# Fitting a helical minibinder to a cyanobacterial protein

How does a small helical protein grip a surface where charges, exposed backbone and small nonpolar patches lie side by side? Covering the nonpolar patches releases water, but each polar group buried along with them needs a new partner. That was the problem posed by our target, a putative restriction endonuclease domain-containing protein from Cyanophyceae.

The target sequence: MPLSTLKMPATATLTSDQFYDLCRANPQWQLERTAQGDLVVCDPTDEAIGRRKAHLLIQIGIWNERHQLGTVFDSSTSFHLPNGAARSPGLAWIHGERWNQLPLSERQNFPSLAPDFVMELISRKEDMAEVQAKMQEYADNGVQLGWLMNFCTRQVEVYRPGLHKQVLRQPNQLSGDPLLPGFVLKLSGFWY

The starting binder, 64 residues long: MTEDERRRAFKARELRYQIRWLRRPRSPGERAGRRAVIERLINYPLPLNDPEVAAAFRAELRAA

Backbone model:
Amino acid sequence: MPLSTLKMPATATLTSDQFYDLCRANPQWQLERTAQGDLVVCDPTDEAIGRRKAHLLIQIGIWNERHQLGTVFDSSTSFHLPNGAARSPGLAWIHGERWNQLPLSERQNFPSLAPDFVMELISRKEDMAEVQAKMQEYADNGVQLGWLMNFCTRQVEVYRPGLHKQVLRQPNQLSGDPLLPGFVLKLSGFWY
Amino acid sequence: MTEDERRRAFKARELRYQIRWLRRPRSPGERAGRRAVIERLINYPLPLNDPEVAAAFRAELRAA
């Protein structure tokens, strides 16, 4: 099924804790909230996305273990953004100084902060506009670097705060510098 | 802490982090882009509805 958005009247919007409880009650769905308080129901991950996400997660995970600079999160973590949205990126990274200093009350259930880095993956044309808007929302909320791995066009879209997105056609690798120092994402065989 | 108090504290923490980012060497494009994001965060109305707080952060931004 395509993504669905449930309009939430102002008298029925959820608190952060209520949203977390709703997500826990519905583990078969990936749920998000818009800045307006509406609920987004996401389709389950298909094989093409799941396999590719695992490949990318392994690479950033190995880099992060070697450099000890931060914390990597998979798509099971939602983040409360300053604009009021709650989003679950395909993967995220947060600098360790920032994560370790986050008060416990801001970490309970879902963390309240914009990650430093996010990555999203899409394989369906009908998802492009919504995920591209979500990537721009990350940048507008202060995420320093975002990569959209677009398998419809076989391109990477690079998002940074206040800058026009960059589009790279079938790159063989991506540098995380300077935010992810020394990180090089290898993409050989990734597009096919 | 109420939901609104939590959201205000969160917004303030995020604003301070973004403004501190500007204190490091940055290209002119990176600096301009980050300033635009900070102005957007200051202007989000729902969790922060206090013009004195907004003015204080704008002053910090001008000084950065």

Every structure here was modelled, and every verdict on binding was a prediction from that model rather than a measurement. A script made each mutant from the best design so far, which I'll call the parent.

## W21L

W21L was predicted to make the binder more potent than its parent. In the binder's first helix, tryptophan had rested against target Q144 and hydrogen-bonded to it. Leucine kept the packing without the bond, so perhaps a smaller nonpolar group fitted more easily. This mutant became the parent.

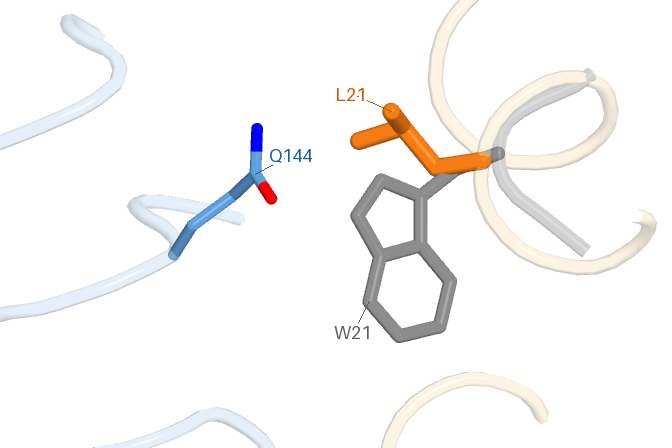
W21L beside target Q144, with the old side chain gray, the new one orange and target residues blue. In every panel, a dashed line is a polar contact in that particular model; the text goes by what most predictions agree on, which may be fewer bonds.

## R13K

R13K was a probable wash for binding, and the parent stayed. This first-helix arginine had touched target L102, paired with target E106 and hydrogen-bonded to the backbone of target S112. Lysine kept only the salt bridge. Although contacts elsewhere also shifted, this suggested that positive charge mattered most.

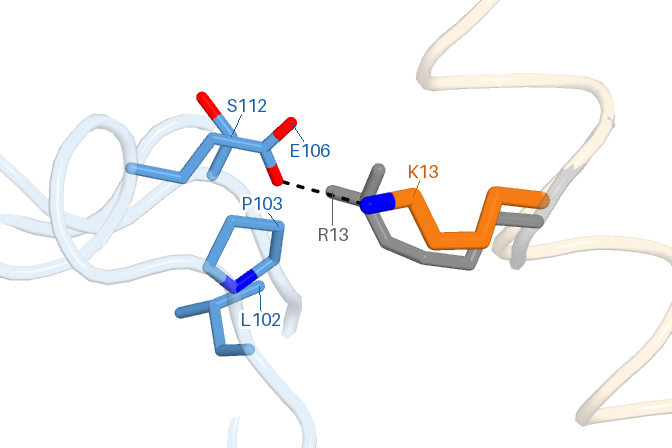
R13K with target L102, P103, E106 and S112.

## R13S and R40H

For R13S with R40H, the prediction was a large loss of affinity. The arginines, one on each of the first two helices, had formed salt bridges with target E106 and D140, respectively. The mutant could not be placed reliably and was dropped. Serine is neutral and histidine mostly so, making lost charge pairing a plausible cause, though I couldn't divide the blame.

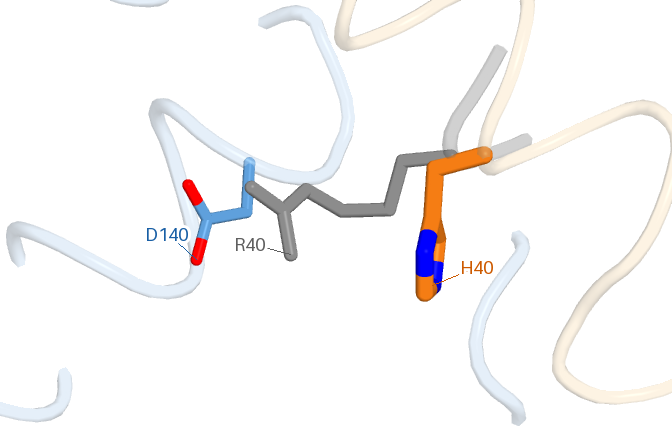
R40H near target D140, with the mutant laid onto the parent's pose.

## L41S

Against the parent, L41S was probably an equally good binder, and it wasn't kept. Leucine in the second helix had lain against target P82 and N141, whereas serine only grazed target D140. Apparently that nonpolar contact was dispensable, or new packing, such as binder V37 against target D140, compensated.

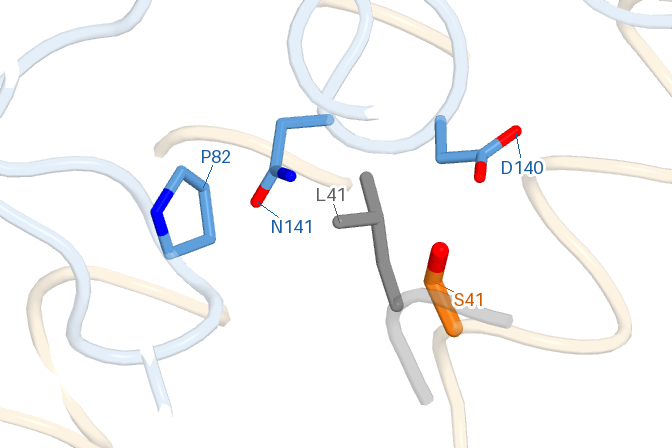
L41S with target P82, D140 and N141.

## L41W and Y44H

Together, L41W and Y44H were expected to leave potency about where it was. Tryptophan preserved leucine's contacts and added a hydrogen bond to the backbone of target D140. In the following loop, histidine lost tyrosine's contact with target N83. The effects may have cancelled, or both may have been small. The parent stood.

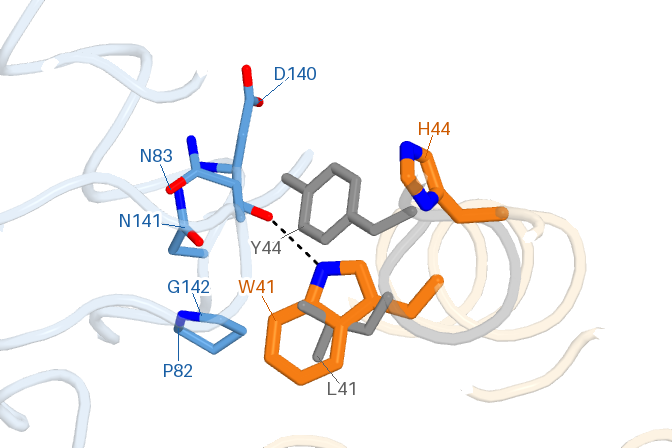
L41W and Y44H with target P82, N83, D140, N141 and G142.

## Q18R and Y44E

Q18R with Y44E gave a probable improvement in binding. In the first helix, arginine retained glutamine's packing and backbone hydrogen bond at target G142, despite approaching the like charge of target R98. Glutamate gave up the loop's contact with target N83, while binder R34 gained a hydrogen bond to target Q144 and binder V37 reached target D140.

The second helix may have settled more snugly, but neither mutation could be credited alone. Both joined W21L in the new parent.

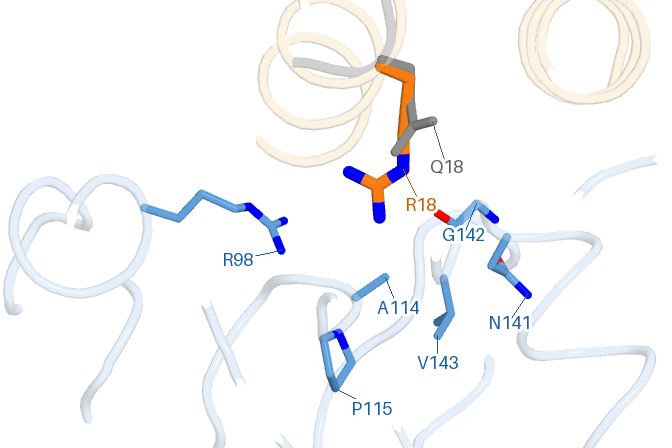
Q18R among target R98, A114, P115, N141, G142 and V143.

## S27D and L46V

The predicted outcome of S27D with L46V was a loss of affinity, so the pair was discarded. Both positions lay in binder loops, with no lasting hold on the target before or after. The contacts didn't explain this one.

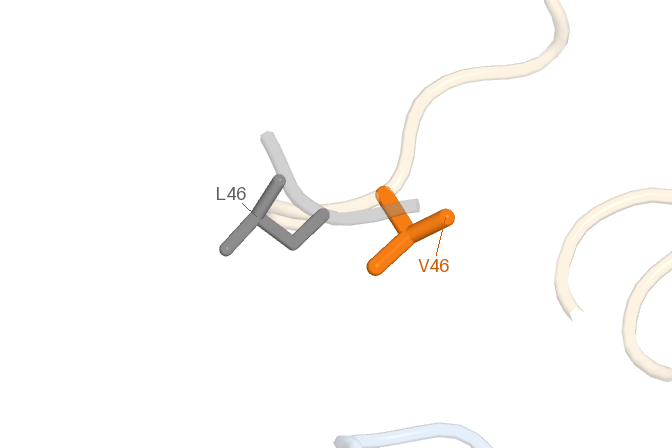
L46V, with no target residue near enough to draw.

## V37S

Compared with the parent, V37S was probably a much weaker binder. Valine in the second helix had nestled against target D140 and P161; serine merely brushed those two and target A139. Binder R18 also lost its bond to the backbone of target G142. A small hydroxyl group was presumably a poor substitute for valine's methyl groups beside a proline ring. Valine stayed.

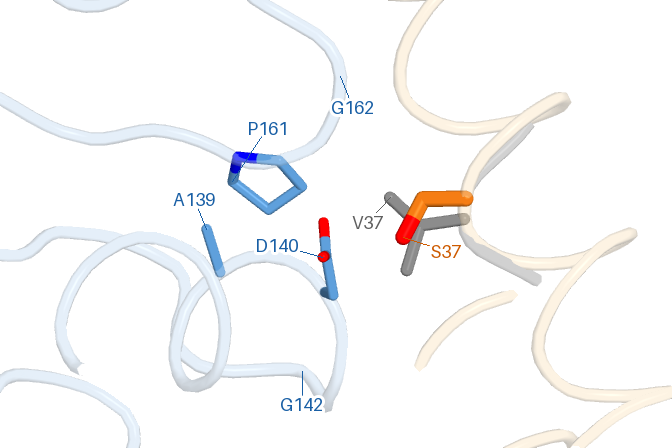
V37S with target A139, D140, G142, P161 and G162.

## N43G

N43G was predicted to render the binder far less potent, and was set aside. Neither residue made steady contact with the target, yet binder E14 lost its bond to the backbone of target A114, and binder R34 and V37 lost packing against target P161 and D140, respectively. Glycine tends to destabilize helices, so it may have acted indirectly by loosening the second helix.

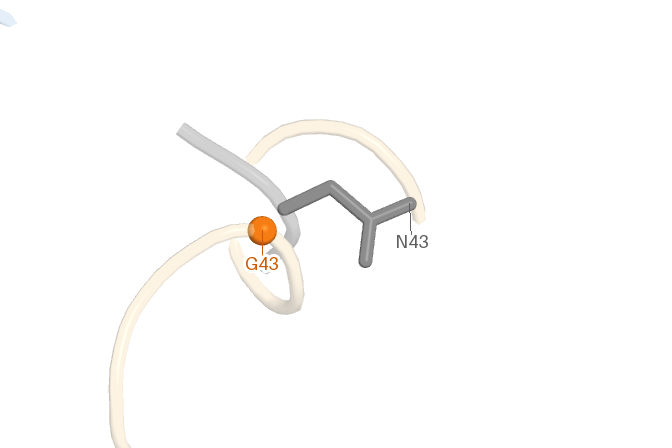
N43G, with no target residue within drawing distance.

## Y17L

Y17L brought a probable severe impairment of binding. From the first helix, tyrosine had leaned on target R98 and D116 and hydrogen-bonded to target D116 and Q144. Leucine instead met target P82 and N141, with the binder in a different pose. I inferred that the ring and its hydroxyl had helped set the orientation. The parent was retained.

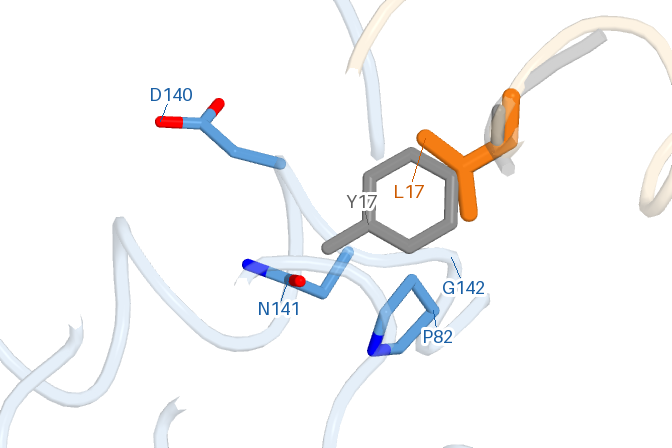
Y17L with target P82, D140, N141 and G142, the parent laid onto the new pose.

## E14A and Y17Q

For E14A with Y17Q, the forecast was a steep loss of affinity. Glutamate in the first helix had contacted target P82 and L113, paired with target R98 and bonded to the backbone of target A114. Alanine could offer neither polar interaction, and glutamine lacked tyrosine's ring. Either loss might explain why no dependable pose emerged, and neither mutation was kept.

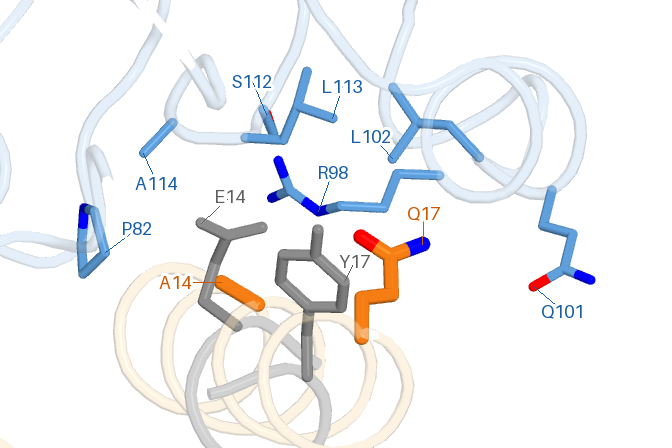
E14A and Y17Q with target residues including P82, R98, L113 and A114.

## F10V

Next to the parent, F10V was probably by far the weaker binder. This first-helix phenylalanine had spanned target H80, L81, P82, S112 and L113. With valine, the binder's placement became uncertain, likely because so short a side chain couldn't cover the same patch. Phenylalanine remained.

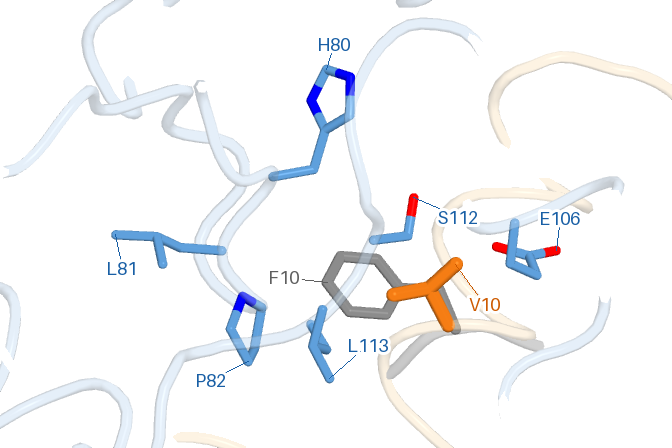
F10V laid onto the parent's pose, with target H80, L81, P82, E106, S112 and L113.

## R20L

R20L was expected to leave the binder much less potent, and went no further. The mutant had no convincing pose, although this first-helix arginine had lacked a steady target partner. The contacts gave no explanation; a change in overall charge was only a possibility.

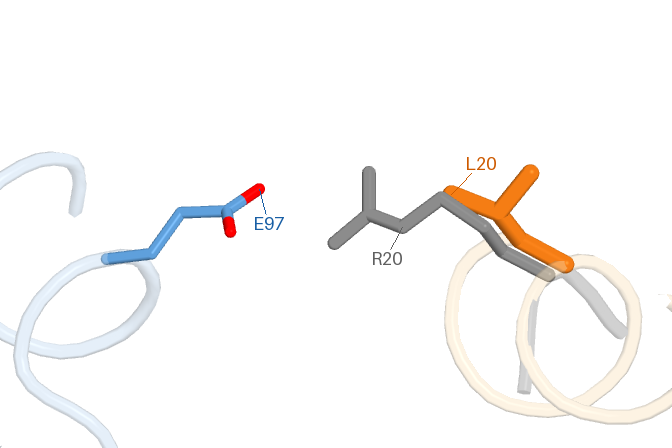
R20L laid onto the parent's pose, near target E97.

## E3Q and K11L

E3Q with K11L amounted to a probable major setback for binding. Early in the first helix, glutamate had sat against target T15 and S16, hydrogen-bonding to the latter's side chain and backbone. Lysine had only skimmed target P82. The mutant found no reliable placement and was rejected. Neutral glutamine may have accepted those bonds less well, but the lysine's loss could also have mattered.

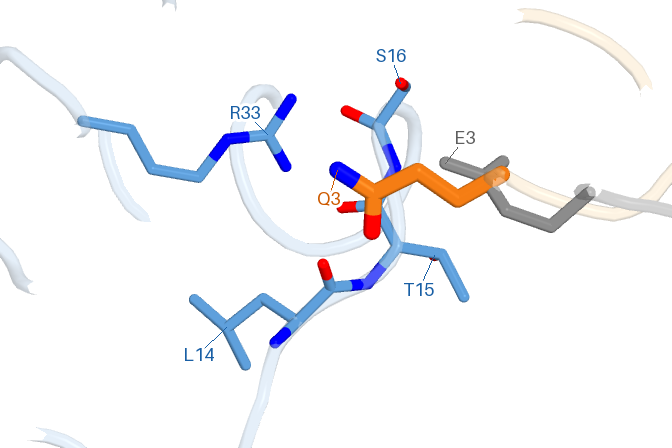
E3Q laid onto the parent's pose, with target L14, T15, S16 and R33.

## R34L and V37L

For R34L with V37L, the computed result was lower affinity, and the parent stayed. In the second helix, binder L34 lost arginine's hold on target Q144 and scarcely reached target P161. Binder L37 kept contact with target D140 but traded target P161 for N141, which binder L41 no longer touched. Poorer coverage of the proline was one plausible cause.

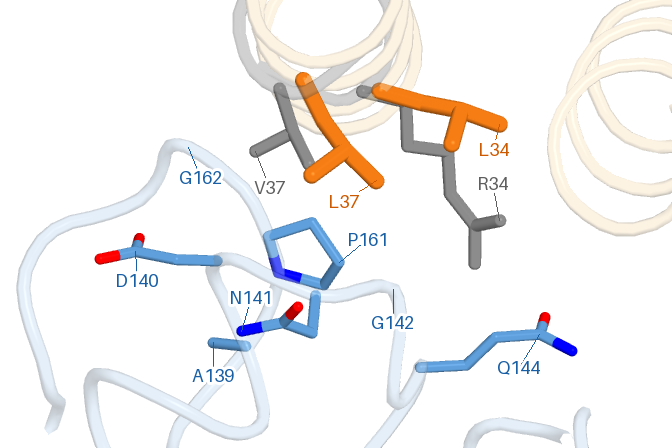
R34L and V37L with target residues including D140, N141, Q144 and P161.

## R34L

On its own, R34L probably bound about as well as the parent, and it wasn't adopted. Leucine lost the contacts with target Q144 but still rested on target P161. That hydrogen bond therefore seemed optional, pointing to V37L, at least in that combination, as the previous mutant's problem.

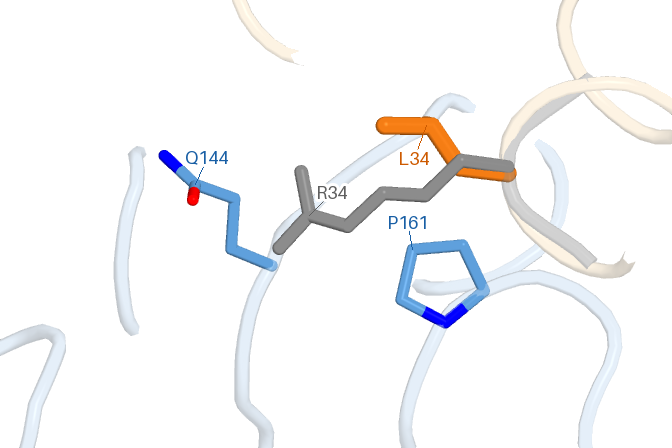
R34L with target Q144 and P161.

## R13N

R13N was predicted to cut potency sharply, and was discarded. Arginine had engaged target E106 and the backbone of target S112; asparagine held nothing steadily, and the pose shifted. Since lysine had been tolerated, this position appeared to need a long, positive side chain.

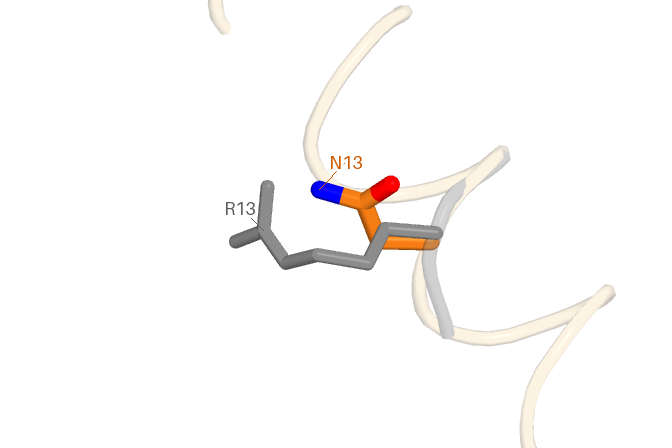
R13N with the parent laid onto the new pose and no target residue near enough to draw.

## What this target asked of a binder

The best design carried W21L, Q18R and Y44E. It was predicted to bind far better than the start, with a confidently modelled interface.

Its sequence: MTEDERRRAFKARELRYRIRLLRRPRSPGERAGRRAVIERLINEPLPLNDPEVAAAFRAELRAA

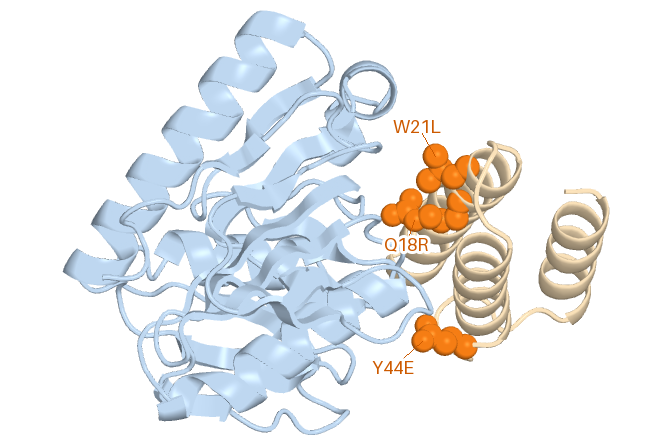
The final complex, with the target pale blue, the binder pale orange and the side chains from Q18R, W21L and Y44E as orange spheres.

The predictions favored a first helix with a large aromatic side chain at position 10, covering the patch around target P82 and L113, and a long cation at 13 for target E106. At 17 they favored tyrosine, reaching target D116 and Q144. Glutamates at 3 and 14, facing target S16 and R98, also looked worth keeping, though each was changed only in a double mutant. Leucine was preferred to tryptophan at 21, and binder R18 and E44 were favored as a pair.

On the second helix, the models preferred a compact nonpolar residue at 37, against target D140 and P161, while positions 34 and 41 were more forgiving. They argued against shrinking the aromatic anchors, putting a short neutral residue at 13, or placing serine at 37. They also disfavored leucine at 20, glycine at 43 and the loop pair S27D and L46V, a reminder that a residue with no steady target contact wasn't necessarily free to change.